# Side-chain replacements in a minibinder against the lipoprotein NlpI

The target was the lipoprotein NlpI from Rhodobacterales, or possibly a single domain of it.

Target sequence: MSNKMWTYWADAPNEQAQSILDRGMAKRAAWDLLGAREDFDALIAYCPKYAEGYNQRAFVHFLSQNFQAALLDLDQALALSPDHVAALSGRALSLLGLNRIDEARETLQSALEMNPWLPERGMLDAGGALAPKGQDI

The site was a largely helical surface, where aromatic and aliphatic side chains lay among polar residues and adjoining loops. It was approached with a 67-residue, three-helix minibinder.

Starting binder sequence: DKKYTPEELEKILLRLIEALLGDSPQGRQIARSVHYQFSYMDPDAEITEKGMRRILRTVLKIIKQAQ

The two are predicted to dock like this:
């Protein structure tokens, strides 16, 4: 079970930003994607340097199958927080949805390099799907 | 209304990925990314049936691109 991993990136800069983030996340959980999008737009306007605002808006785009718009927001989240695990995984999924397979592989490799404690690290070492080209099985 | 936990939904998605893509490189990429996303989520979150269908539809589109 997550030991507060999600709270690391979801810990907003102040109470007002936290309230907007929590409200948007509750709306997304209730599948009010338009309402969630509006809250994350407001969060980004209020805190343009808060990576989680972009990550959450990207997730709304992803659920709408708008993978290119999701990528734009995920790149911004990663520019602000390069080790953001959810943004890295969301980027990989969005790239796969766009059939950009090699970029998705590089993104997952970066996720493990920046977060070496991730539980699936061994999948890369044994010649798994994300192993560098030419590595033995 | 039926509610799902992130753990229940993750298990459904991982089994679907294995069923449709097997032990392929693309299947492993999708499964790893799904696992990381659900490891991020609040484990006490409640996912509605409507939410589950939307997540399944999105992941199925990604799976179809890999087939």
């Amino acid at each position: 079970m997550s030991n507060k991993m999600w709270t690391y990136w979801a810990d907003a800069p102040n109470e007002q930003a936290q309230s907007i983030l929590d409200r948007g996340m509750a709306k997304r959980a209730a599948w009010d994607l338009l309402g969630a999008r509006e809250d994350f737009d407001a969060l980004i306007a209020y805190c343009p340097k808060y990576a989680e605002g972009y990550n959450q808006r990207a997730f709304v785009h992803f659920l709408s199958q708008n993978f290119q718009a999701a990528l734009l927001d995920l790149d911004q989240a990663l520019a602000l927080s390069p080790d953001h695990v959810a943004a890295l995984s969301g980027r990989a999924l969005s790239l796969l949805g766009l059939n950009r397979i090699d970029e998705a592989r590089e993104t997952l490799q970066s996720a493990l390099e920046m977060n070496p404690w991730l539980p699936e690290r061994g999948m890369l070492d044994a010649g798994g799907a994300l192993a560098p080209k030419g590595q033995d099985i | 209304d039926k509610k799902y936990t992130p753990e229940e939904l993750e298990k459904i998605l991982l089994r679907l990925i294995e069923a449709l893509l097997g032990d392929s490189p693309q299947g492993r990429q999708i499964a790893r990314s799904v696992h990381y996303q659900f490891s991020y989520m609040d484990p006490d979150a409640e996912i509605t049936e409507k939410g589950m269908r939307r997540i399944l539809r999105t992941v199925l589109k990604i799976i179809k691109q890999a087939q």

All structures and binding outcomes described here were predicted by computer, and none was measured.

The starting binder engaged the target through its second and third helices and the loop between them. Each round introduced replacements into the current lead, the best design up to that point, and the variant was compared with that lead.

## Round 1: S33A, Q37Y and R57N

Together, S33A, Q37Y and R57N improved predicted binding. In the binder's second helix, Gln37 had hydrogen-bonded to target Ser89, whereas Tyr37 lay against target Phe59, Ser89, Gly90 and Leu93. Binder Ala33 kept the serine's contact with target Leu93 and added Leu108, while position 57 remained peripheral. An aromatic ring and a methyl group plausibly suited this mostly nonpolar surface better than an amide and a hydroxyl, although their contributions were not separated. All three replacements were carried forward.

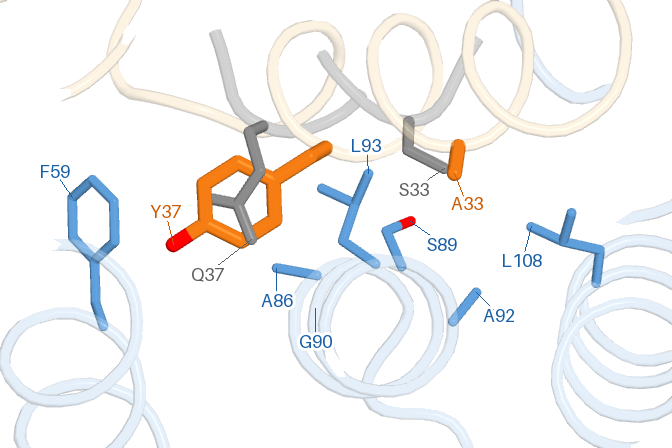
Q37Y and S33A with target Phe59, Ser89, Gly90, Leu93 and Leu108; in the close-ups, old side chains are gray, new ones orange and target residues blue. The close-ups each come from a single predicted structure, whose polar contacts are dashed; only those that persist from model to model count as bonds in the text.

## Round 2: P25K and Q26A

The variant carrying P25K and Q26A ranked worse and was set aside. Neither position, early in the binder's second helix, had made a lasting contact, and afterwards Lys25 only grazed target Asp136 and Ile137. The contacts did not explain the decline, though proline may have helped to start the helix.

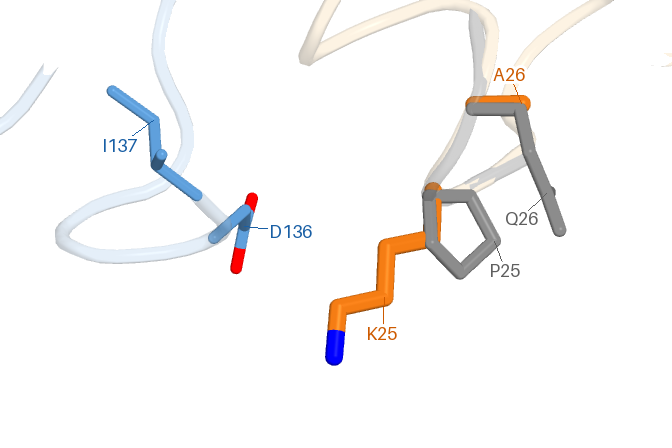
P25K and Q26A with target Asp136 and Ile137.

## Round 3: A33S, K64R and A66L

A33S, K64R and A66L were jointly predicted to be harmful, leaving the lead unchanged. Binder Ser33 retained target Leu93 but lost Leu108. In the third helix, Leu66 newly reached target Leu96 and Ile101, while position 64 stayed out of contact. Returning a hydroxyl to a leucine-lined surface may have cost more than the added leucine supplied.

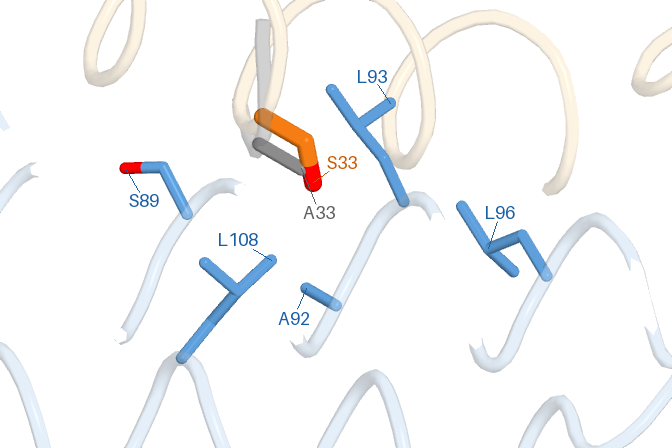
A33S with target Ser89, Ala92, Leu93, Leu96 and Leu108.

## Round 4: R15E, Y37N and N57R

With R15E, Y37N and N57R, the binder was predicted to bind more weakly, and the lead was retained. Binder Asn37 hydrogen-bonded to target Ser89, as the original glutamine had, but gave up the ring's contacts with Phe59, Gly90 and Leu93. Binder positions 15 and 57 made little or no contact in either form, so the lost aromatic surface was the likeliest cause.

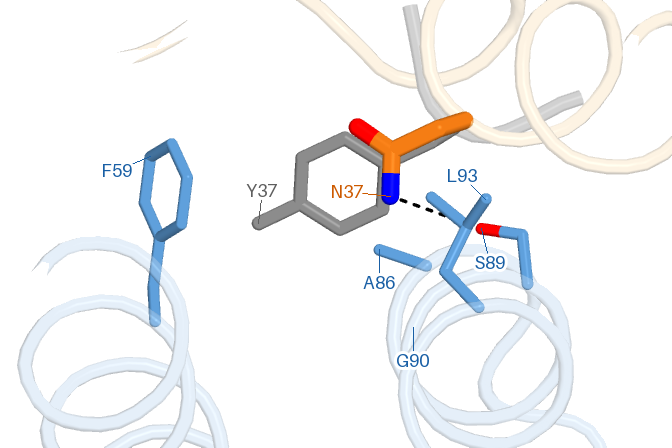
Y37N with target Phe59, Ser89, Gly90 and Leu93.

## Round 5: Y36N and Y40R

The pair Y36N and Y40R ranked far worse and was discarded. Binder Tyr36 had covered target Leu108, Ala111 and Leu118, and Tyr40 had met Met5, Val85 and Leu118 while hydrogen-bonding to Asn115. The binder settled differently, with Asn36 touching target Val85 and bonding to Ser89, and Arg40 touching Ala86 and forming a salt bridge with Glu52. These polar links apparently did not repay the nonpolar contact lost in this arrangement.

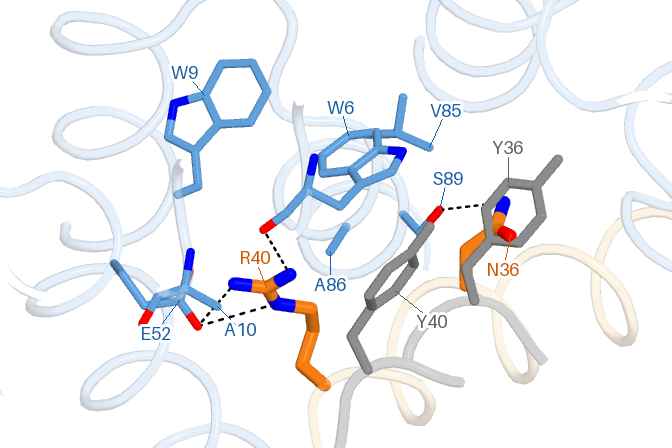
Y40R and Y36N with target Glu52, Val85, Ala86 and Ser89, the old binder being superimposed on the new pose.

## Round 6: Q29S, A33S, Y36D and Y37H

Predicted binding was greatly reduced by Q29S, A33S, Y36D and Y37H, and none was kept. The original residues had formed a stripe along the binder's second helix, contacting target Leu96, Leu93, Leu108 and Phe59, among others. The variant could not be placed reliably, so its contacts were unknown. Making so much of this face smaller or more polar probably left too little to hold it.

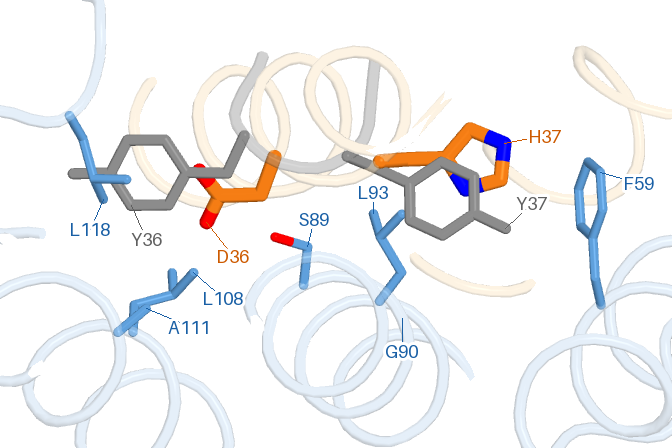
Y36D and Y37H with target Phe59, Leu93, Leu108 and Leu118, the variant being superimposed on the earlier design's pose.

## Round 7: E10D and R15K

E10D and R15K were predicted to be helpful, and the variant became the current lead. Both preserved charge in the binder's first helix, and neither position held the target before or after. The binder nevertheless repositioned: its Val34 gained target Leu93, its Tyr36 gained Val85 and Ala86, and its Gln29 left Leu96 and Ile101. Any benefit was presumably indirect, and the contacts did not reveal its origin.

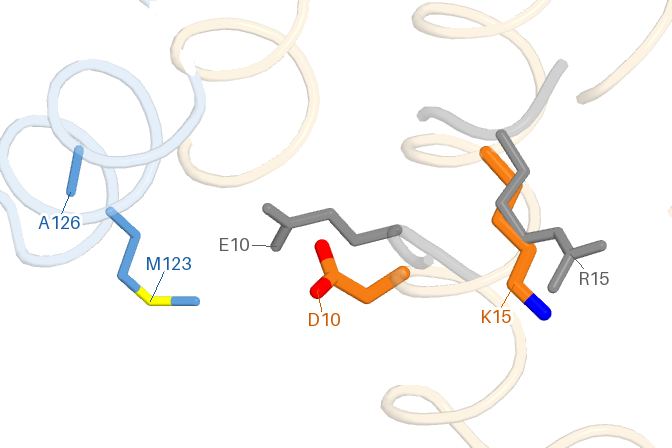
E10D and R15K with target Met123 and Ala126.

## Round 8: R28H, I30L, A33Q and V34M

The combination of R28H, I30L, A33Q and V34M ranked far worse, so the lead stood. Binder His28 lost the arginine's faint contact with target Ala129, and Leu30 only brushed target Leu96, where isoleucine had rested. Binder Gln33 and Met34 both kept target Leu93, the former adding Leu108 and a hydrogen bond to Ser89, the latter Phe62. However, the binder moved, and its Ile62 lost target Leu93. The longer side chains may have crowded a closely fitting helix face.

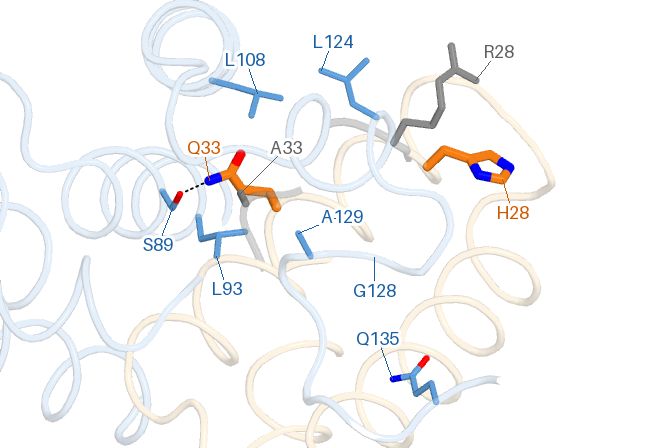
A33Q and R28H with target Ser89, Leu93, Leu108 and Ala129.

## Round 9: Q26A and A66N

A design with Q26A and A66N was predicted to bind more tightly and took over as the current lead. Both positions had been out of contact. Binder Ala26 now touched target Ala129, while Asn66 lay against target Leu96 and Ile101 and hydrogen-bonded to the Leu96 backbone. In the adjusted arrangement, binder Gln29 also bonded to the backbone of target Gly122 and Ala129. Asparagine offered a hydrogen-bond donor that the leucine of round 3 lacked, which may have mattered. Q26A had also appeared in the weaker variant of round 2, so its own value remained uncertain.

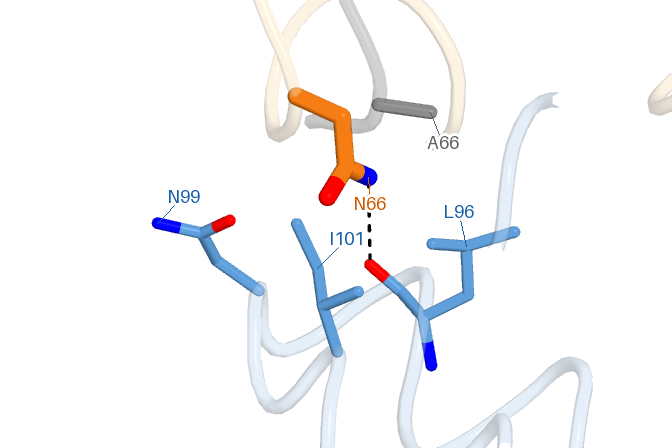
A66N with target Leu96, Asn99 and Ile101.

## Round 10: Q29S and Y36A

Q29S and Y36A were predicted to be harmless, ranking about level with the lead, which stayed in place. Binder Ser29 kept target Met123 and the bond to the Ala129 backbone but lost the bond to Gly122. Binder Ala36 still touched target Pro119 and Glu120, and binder Pro25 and Ala26 gained Gly127. The ring at position 36 therefore seemed dispensable, now that it faced a different part of the target than in round 5.

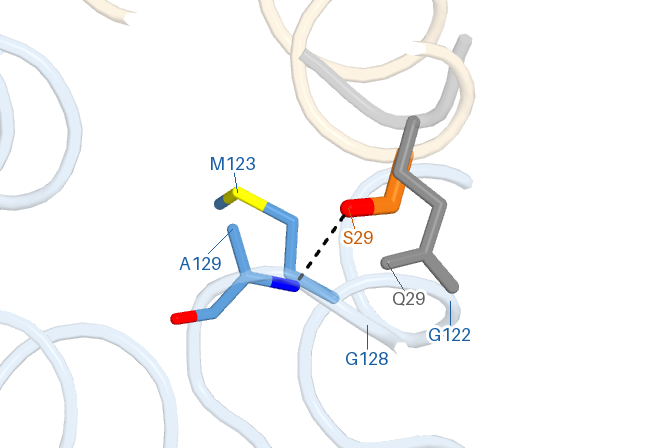
Q29S with target Gly122, Met123, Gly128 and Ala129.

## Round 11: Y37S and E46M

Y37S and E46M sharply reduced predicted binding and were not adopted. Binder Tyr37 had spanned target Phe59, Phe62, Gly90 and Leu93, of which serine reached only Phe59. Position 46, in the binder's loop, was marginal to the interface with either side chain. As in round 4, removal of the ring was the most probable explanation.

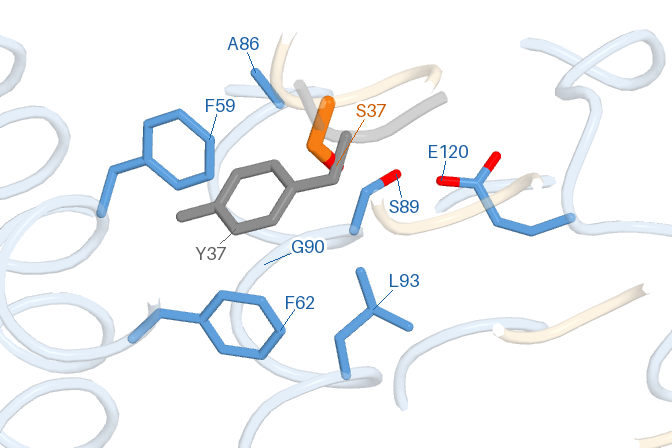
Y37S with target Phe59, Phe62, Gly90 and Leu93.

## Round 12: A26K, A33L and Y37W

Introducing A26K, A33L and Y37W gave a design that ranked far worse and was dropped. Binder Trp37 kept the tyrosine's partners, added target Ala58, Leu74 and Ala86, and hydrogen-bonded to Asn55. Binder Leu33 retained target Leu93 but exchanged Met123 for Ser89 and Ala92, and Lys26 lost target Ala129. The binder was displaced, and its Gln29 released target Gly122, Met123 and Ala129. Added bulk may thus have enlarged one contact at the expense of another, though tryptophan was not tested alone.

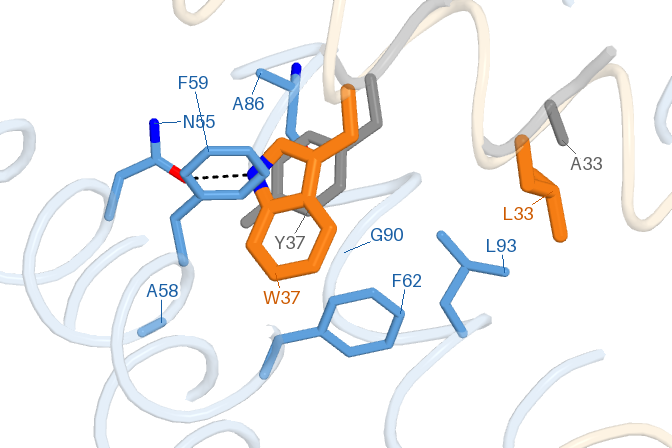
Y37W and A33L with target Asn55, Ala58, Phe59, Phe62 and Leu93.

## Round 13: A33P and N57R

A33P with N57R was predicted to be very harmful, and the lead was kept. Binder Pro33 touched target Met123 but no longer Leu93, while position 57 still only skimmed target Gln65. Binder Ala26 and Gln29 also lost contacts. Proline lacks a backbone amide hydrogen and, in mid-helix, probably distorted this part of the binding face.

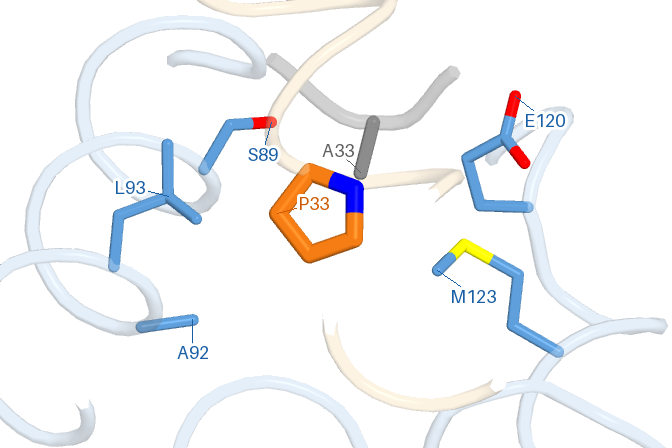
A33P with target Leu93, Glu120 and Met123.

## Round 14: Y40H, K50V and G51I

Predicted binding fell steeply with Y40H, K50V and G51I, which were not carried forward. Binder His40 kept target Ala86 but lost Ser89 and the tyrosine's hydrogen bond to Glu120. In the third helix, Lys50 had lain along target Trp31 and bonded to its backbone, whereas Val50 did neither. Binder Ile51 met that tryptophan more fully than glycine had, but this apparently could not offset losses at both neighbouring patches.

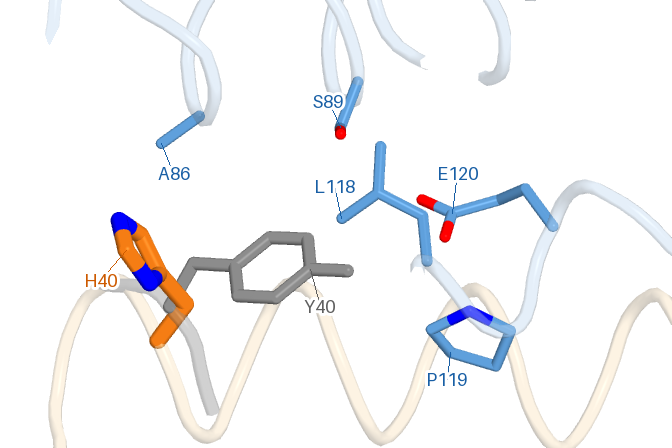
Y40H with target Ala86, Ser89 and Glu120.

## Round 15: A26M, Q29L, I62L and N66D

The variant bearing A26M, Q29L, I62L and N66D was predicted to bind far more weakly and was set aside. The binder shifted, its Met26 losing target Ala129 and its Leu29 lacking the glutamine's backbone bonds. Binder Leu62 kept target Phe62 and Phe67 but traded Leu96 and Gly97 for Leu93. Binder Asp66, whose carboxylate cannot donate a hydrogen bond, lost the link to target Leu96. Polar attachments on both helices had gone, a plausible reason for the decline.

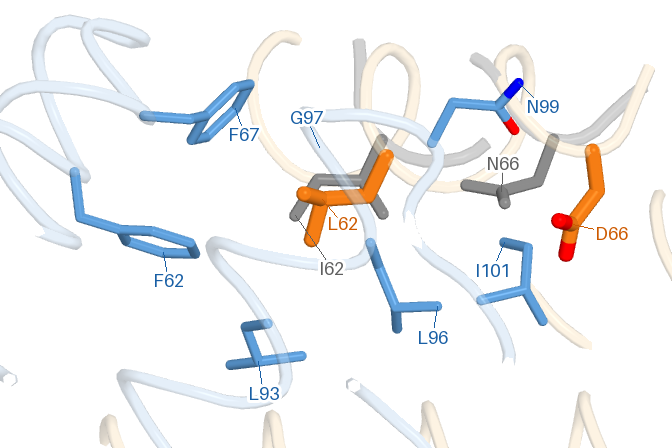
I62L and N66D with target Phe62, Phe67, Leu93, Leu96, Gly97 and Ile101.

## Round 16: Q29S, Y36G, Y40K and R54I

With Q29S, Y36G, Y40K and R54I, the design ranked better and became the current lead. Binder Lys40 kept target Ala86, gained Leu118 and replaced the tyrosine's hydrogen bond to Glu120 with a salt bridge. Binder Ile54 met target Trp31, Leu33 and Leu63 as arginine had, without bringing a charge to that nonpolar patch. Binder Gly36 scarcely touched target Pro119 and Glu120. Ser29 behaved as in round 10, and the contacts with target Gly127 reappeared. Since that round had brought no gain, Y40K and R54I were the likelier contributors, although neither was isolated.

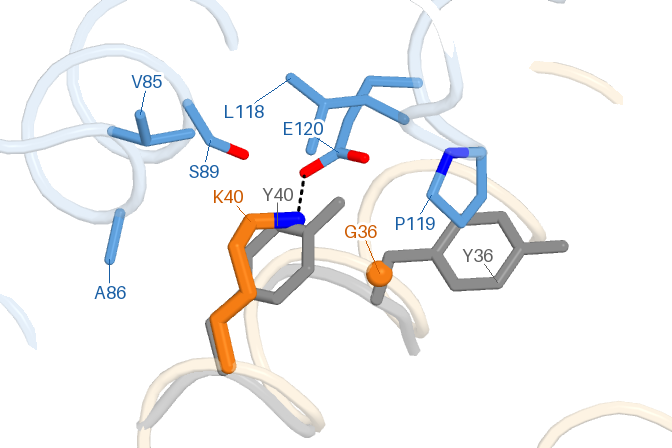
Y40K and Y36G with target Ala86, Leu118, Pro119 and Glu120.

## Round 17: D10E and P25K

D10E and P25K greatly reduced predicted binding, and the lead was unchanged. Binder position 10 remained out of contact. Binder Pro25 had rested on target Gly127, whereas Lys25 lay against target Arg105 in an altered arrangement, and binder Ala26 and Ser29 lost their bonds to the target backbone. Given the similar direction of round 2, proline may have helped shape the start of the helix. An indirect effect of D10E, which reversed part of round 7, could not be excluded.

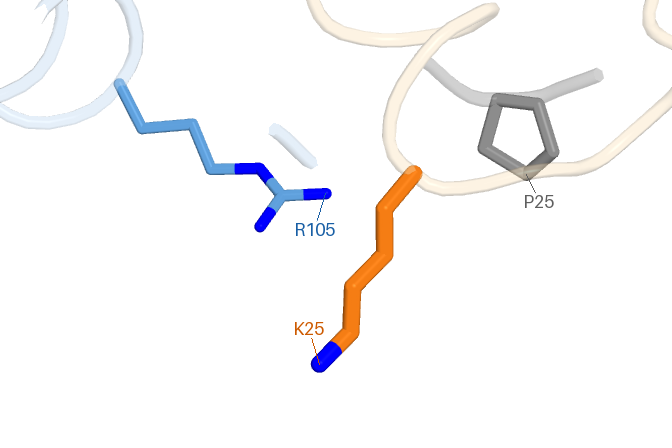
P25K with target Arg105, the old binder being superimposed on the new pose.

## The final design

The best design overall came from round 16 and combined the replacements of rounds 1, 7, 9 and 16. It ranked far better than the starting binder, and its interface was predicted with confidence.

Final binder sequence: DKKYTPEELDKILLKLIEALLGDSPAGRSIARAVHGYFSKMDPDAEITEKGMRIILNTVLKIIKQNQ

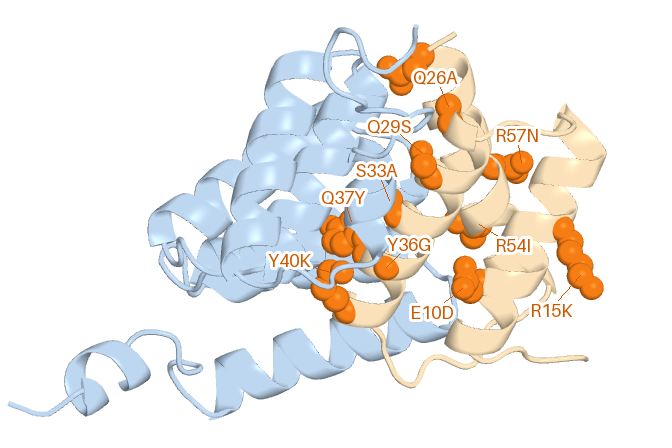
The final complex, with the target pale blue, the binder pale orange and side chains differing from the start shown as orange spheres.

## What the predictions favored at this site

The predictions favored a nonpolar centre, with binder Tyr37 against target Phe59, Phe62, Gly90 and Leu93, and a small alanine at binder position 33. Binder Ile30, Val34 and Ile62 extended this surface towards target Leu96 and Phe67. A second patch, around target Trp31, accommodated binder Phe38, Ile47, Ile54 and Ile55, along with the long side chain of Lys50.

The edges suited specific polar partners. Binder Lys40 paired with target Glu120, binder Asp42 with target Arg28, and binder Asn66 with the backbone of target Leu96. Compact residues at binder positions 25, 26 and 29 fitted the target loop around Gly127 and Ala129, while position 36 needed no large side chain in the final arrangement.

Changes to avoid, on this evidence, were smaller polar residues at binder position 37, bulk or proline at 33, lysine at 25, and loss of the hydrogen-bond donors at 50 and 66. Because every replacement was tested alongside others, these preferences remained inferences from the predicted complexes.